# Minibinder substitutions against a DUF4843 domain-containing protein

The target was a DUF4843 domain-containing protein from Hymenobacteraceae, possibly a single domain of it. Its site combined strand and loop residues, with aromatic rings and prolines among several charged side chains.

Target sequence: MIKKIGLFLCIGVSVLMSSCKNEEVIPNLDKEVRLNFPFEYWPSNKTQFELSPKYTHLIKFNKTNYSGLTSIKLYSAMATEVVGDTAELELFNITDNTAVANSLLMASTPSLSYQLVQSSNIINELPNKEIDLGIRLKSKKGQFVYARTPVLVLSRN

Starting 90-residue minibinder: GSKLNSFSKKELKLFKEKGKLFKKIIKKAEYVEDDEDSFYYVINKKDLKKNNVSGEDIFKFLRYLYKDSGVEKMALIKPDNNLKIYFEYD

At the start, binder Leu76 in strand 3 formed backbone hydrogen bonds with target Glu40 and Tyr41, while binder strands 1 and 4 met the target loop around Lys54 and Tyr55. All structures and binding effects here were computed rather than measured, with each outcome judged from a model's scoring of the predicted interface. Each variant was made from and compared with the best design so far, called the reference.

## K3L+I77M

K3L+I77M improved predicted binding and became the reference. In binder strand 3, Ile77 had touched target Thr56, and the longer methionine reached Tyr55 too. Binder loop residue 3 only grazed the target in either form. The pose shifted, giving binder Lys78 a backbone hydrogen bond with target Pro38, while other packing contacts came and went. Neither substitution could be credited alone.

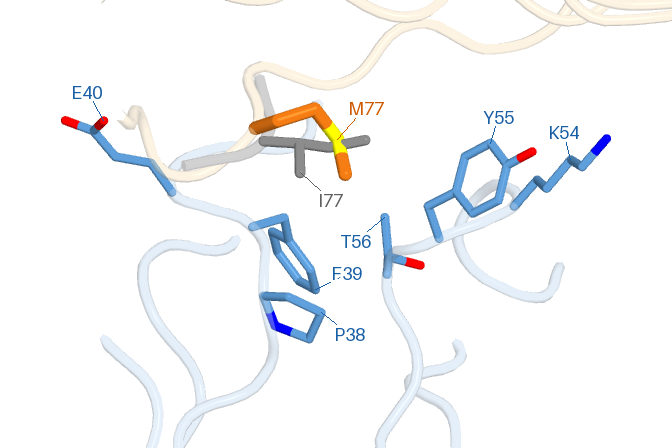
I77M with target Pro38 to Glu40 and Lys54 to Thr56, showing the old side chain in gray, the new one in orange and the target in blue. Throughout, dashed lines are the polar contacts of just the one model drawn; the text counts only contacts that most of the models share.

## G55E

G55E was computed to be unfavorable. Binder Gly55 in helix 3 had no lasting target contact, whereas glutamate placed a negative charge near target Glu40. Repulsion between the two acids was a likely cause. Binder Ala75 also lost contact with target Trp42.

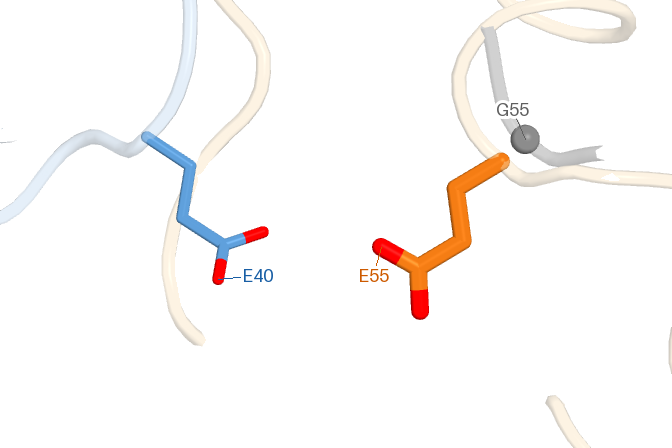
G55E with target Glu40.

## D47L+R63M

By the score, D47L+R63M was inferior to the reference. Binder position 47 in helix 2 stayed out of steady contact. In helix 3, binder Arg63 had rested against target Phe144, and methionine touched both Phe144 and Pro43. This added packing did not explain the decline.

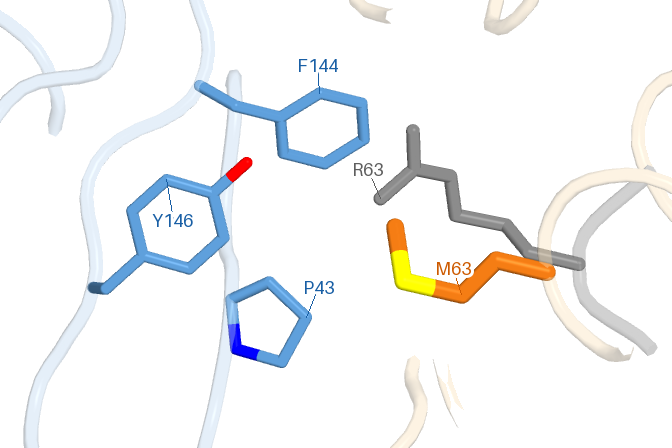
R63M with target Pro43, Phe144 and Tyr146.

## R63M

R63M alone also reduced predicted binding. Here the binder methionine met target Pro43 but left Phe144, and binder Ala75 parted from target Trp42. The helix 3 substitution was therefore enough to impair this reference without D47L, though lost Phe144 contact could not account for both results.

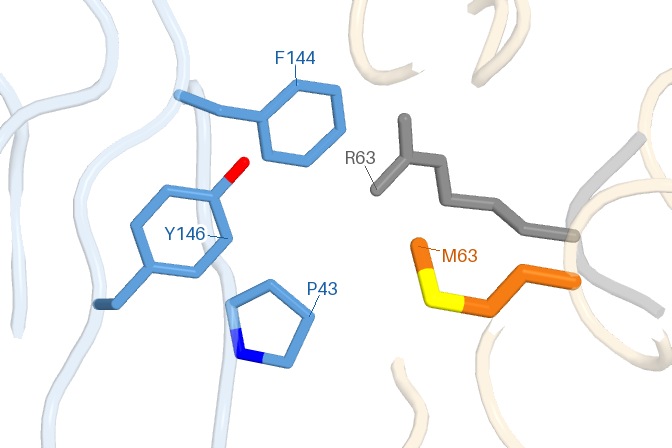
The single substitution R63M with target Pro43, Phe144 and Tyr146.

## Y66L

Predicted binding was reduced with Y66L. Neither side chain at this binder helix 3 position engaged the target consistently, but binder Leu76 stopped packing against target Glu40. Removing the ring may have altered the binder's internal packing, an indirect effect that the contacts could not establish.

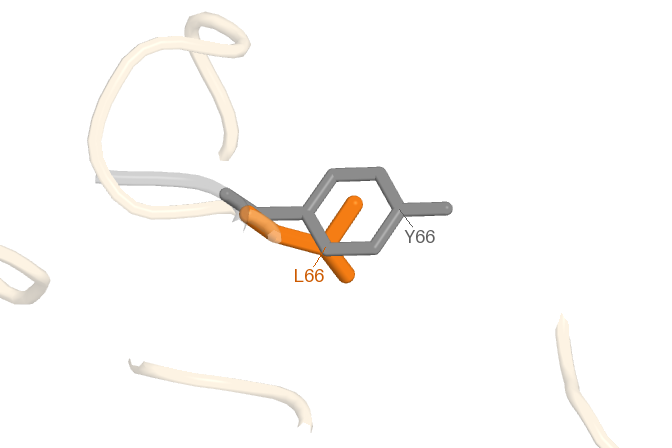
Y66L, with no target residue close enough to be drawn.

## D34L+E72D

D34L+E72D was far superior by the score and became the reference. In binder strand 1, Asp34 had formed a salt bridge with target Lys54 and a hydrogen bond with Tyr55. Leucine gave up both but still lay against Tyr55, plausibly a good match of nonpolar side chain and ring. In strand 3, the shorter binder Asp72 kept the salt bridge with target Lys46, although it sat near the like-charged Glu50.

As the pose moved, binder Asp35 took up a hydrogen bond to target Tyr55, binder Tyr86 bonded to the backbone of target Lys54, and binder Glu88 settled against that lysine. The salt bridge from binder Glu56 to target Arg148 was lost. The gain belonged to the pair, since neither substitution was tested separately.

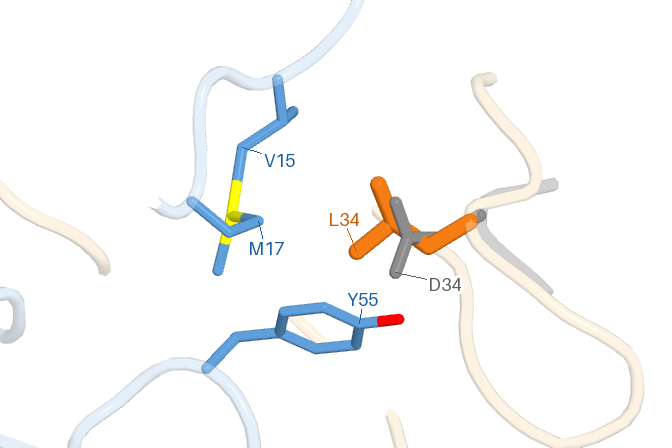
D34L with target Val15, Met17 and Tyr55, the old binder laid onto the new pose.

## K78P

K78P left predicted binding essentially unchanged and was not carried forward. Proline, which has no amide hydrogen, lost this binder loop position's backbone bond with target Pro38 but nestled against Pro38 and Phe39. In the shifted pose, binder Asp37 gained a salt bridge with target Lys54, while binder Tyr86 lost its bond there. Gains and losses may have cancelled.

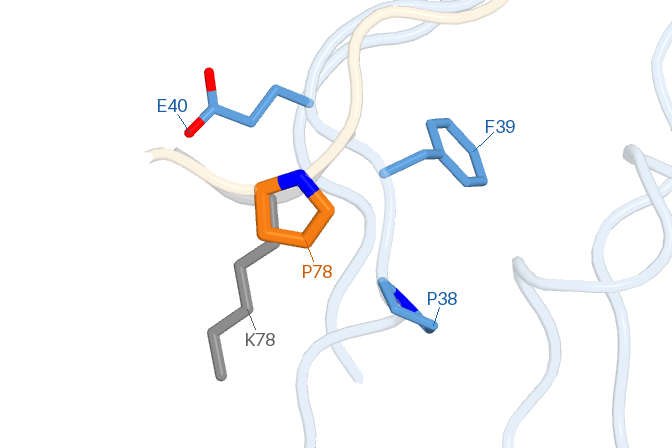
K78P with target Pro38, Phe39 and Glu40.

## E11T

E11T was computed to be favorable and joined the reference. Neither residue in binder helix 1 held a steady target contact. Binder Glu11 had approached target Glu81 in an earlier reference, so relief of repulsion was possible but uncertain. The pose also adjusted: binder Asn5 bonded to the backbone of target Gly142 and replaced binder Leu3 against target Phe144.

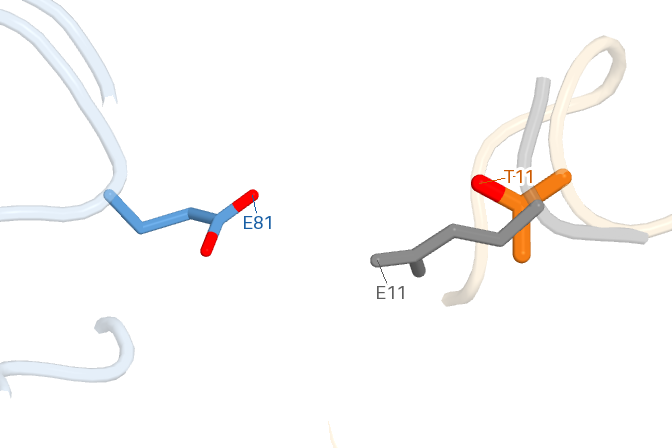
E11T with target Glu81.

## K84I

The K84I variant was inferior by the score. Binder position 84 in strand 4 had no persistent target partner before or after. The only contact lost was a hydrogen bond from the backbone of binder Ser2 to target Asn45, leaving the cause unclear.

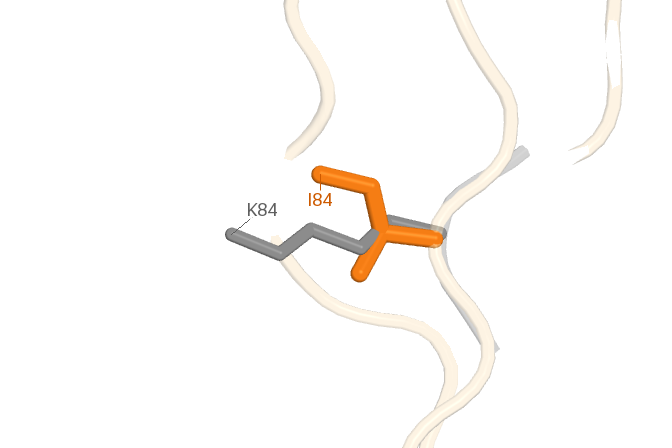
K84I, with no target residue near enough to be shown.

## G55E+L65E

Together, G55E+L65E reduced predicted binding. Both added acids to binder helix 3. Binder Glu55 again lay near target Glu40, consistent with the repulsion inferred earlier. Position 65 made no regular target contact in either form, and its share of the effect was unknown.

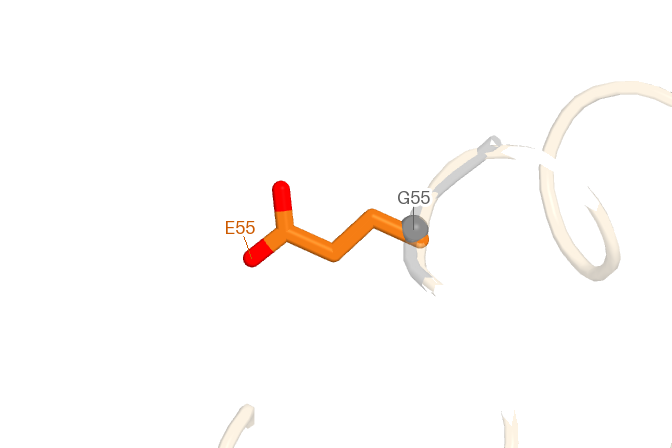
G55E in the double variant, with no target residue close enough to be drawn.

## E88R

E88R was computed to be strongly unfavorable. In binder strand 4, Glu88 had leaned on target Pro53 and hydrogen-bonded to the Lys54 backbone. The variant could not be placed reliably on the target, so its contacts were unknown. Arginine probably could not replace glutamate as a hydrogen-bond acceptor, and may have been repelled by target Lys54.

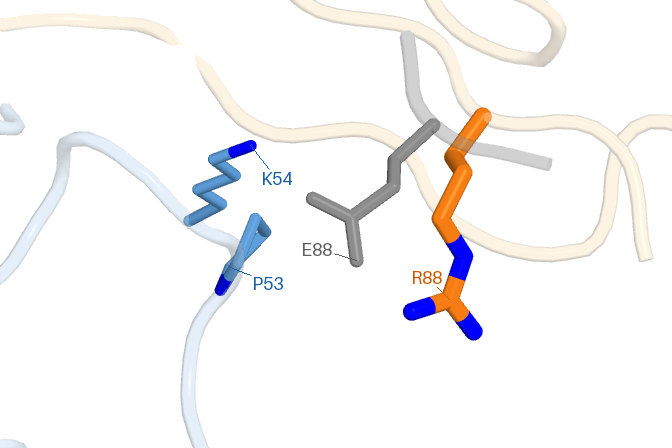
E88R with target Pro53 and Lys54.

## R63M+P79E

With R63M+P79E, predicted binding was about the same, and the reference was retained. Binder Met63 added target Pro43 to the existing Phe144 contact, while binder loop residue 79 remained unengaged. Binder Ser6 formed hydrogen bonds with target Asn45 and Phe144 as contacts from binder Ser2 and Asn5 fell away. Either P79E or the changed background might have offset the earlier cost of R63M.

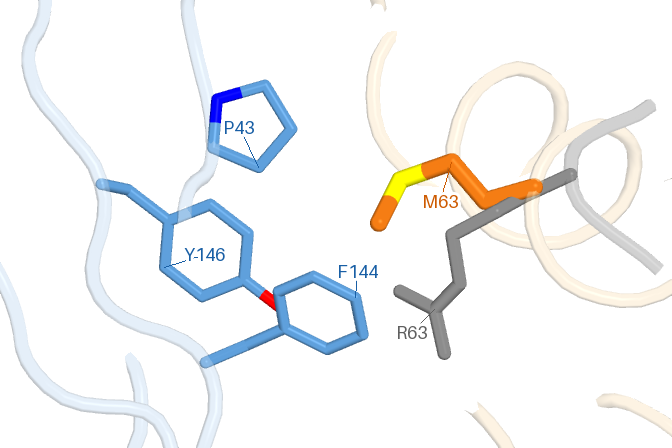
R63M in the double variant, with target Pro43, Phe144 and Tyr146.

## D35R

D35R sharply reduced predicted binding. Binder Asp35 in strand 1 had made a salt bridge with target Lys54 and a hydrogen bond with Tyr55. Arginine lost both and put a positive charge beside the lysine. Turning attraction into repulsion was the likeliest explanation.

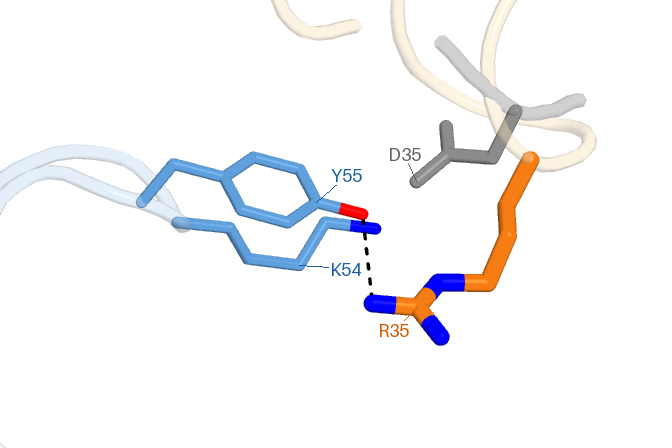
D35R with target Lys54 and Tyr55.

## D37Q+F59T

The combination D37Q+F59T was computed to be unfavorable. Neutral glutamine at binder loop position 37 lost the salt bridge with target Lys54. In helix 3, binder Phe59 had spanned target Tyr41 and Pro43, whereas the smaller threonine reached only Tyr41, adding a backbone hydrogen bond to it. Either loss could have mattered, and new packing by binder Arg63 and Tyr66 apparently did not compensate.

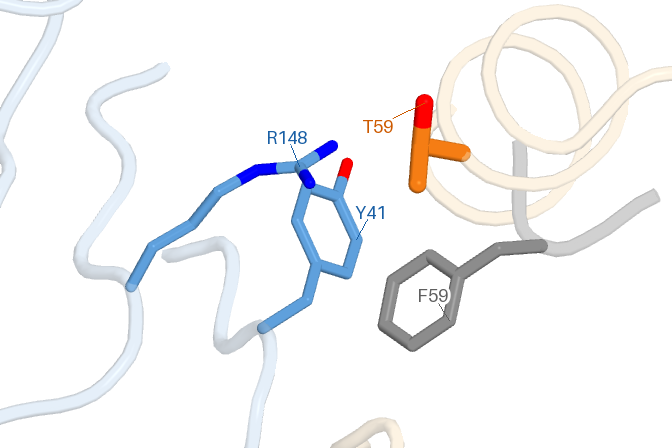
F59T with target Tyr41 and Arg148, the old binder laid onto the new pose.

## K78V

By the score, K78V was far inferior. Binder Lys78 had bonded to target Pro38 through the backbone and lain along Pro38, Phe39 and Glu40. No dependable arrangement of the complex emerged with valine. Since proline had been tolerated in an earlier reference, lost charge alone seemed an unlikely cause. Valine's branching near the backbone may have suited this loop poorly.

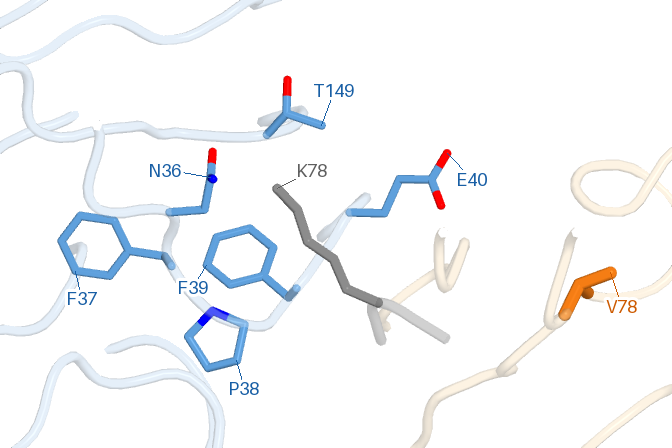
K78V laid onto the earlier design's pose, with target Asn36 to Glu40 and Thr149.

## F59M+K78S

Predicted binding was greatly reduced by F59M+K78S. Binder Met59 preserved the contacts with target Tyr41 and Pro43. Binder Ser78 hydrogen-bonded to target Glu40 but no longer engaged Pro38 or Phe39, and binder Met77 lost target Thr56. These changes pointed toward the small serine, although a cost from removing the aromatic ring at position 59 could not be excluded.

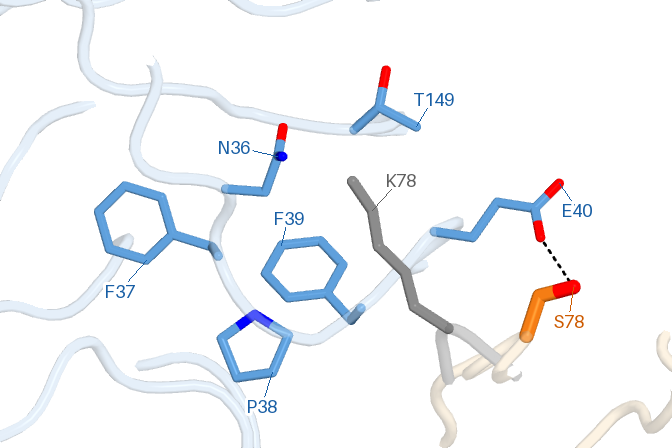
K78S with target Asn36 to Glu40 and Thr149.

## The final design and what the target favored

The best design carried K3L+E11T+D34L+E72D+I77M. It was far superior to the start by the score, and its interface was predicted with confidence.

Final sequence: GSLLNSFSKKTLKLFKEKGKLFKKIIKKAEYVELDEDSFYYVINKKDLKKNNVSGEDIFKFLRYLYKDSGVDKMALMKPDNNLKIYFEYD

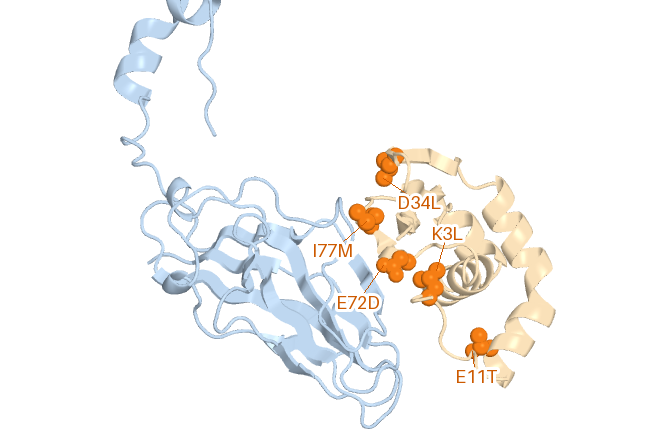
The whole final complex, with the target in pale blue, the binder in pale orange and the side chains that differ from the start as orange spheres.

The predictions favored a binder whose backbone paired with target Pro38, Glu40 and Tyr41, here through binder Leu76 and Lys78. Position 78 fared best with a side chain lying against target Pro38 and Phe39, as lysine and proline did. Nonpolar packing accompanied this pairing: binder Phe59 against target Tyr41 and Pro43, and binder Leu34 and Met77 against target Tyr55, though these positions were changed only in double variants.

Around target Lys54, the predictions favored acids and hydrogen-bond partners, most clearly binder Asp35 and Glu88, with Asp37 and Tyr86 alongside. Binder Asp72 supplied an acid for target Lys46, and threonine was preferred to glutamate at binder position 11. The predictions argued against arginine at binder positions 35 and 88, glutamate at 55 near target Glu40, and valine or probably serine at 78. Binder Arg63, Tyr66 and Lys84 were best retained among the options tried, and the last two showed that a residue without steady target contacts was not necessarily free to change.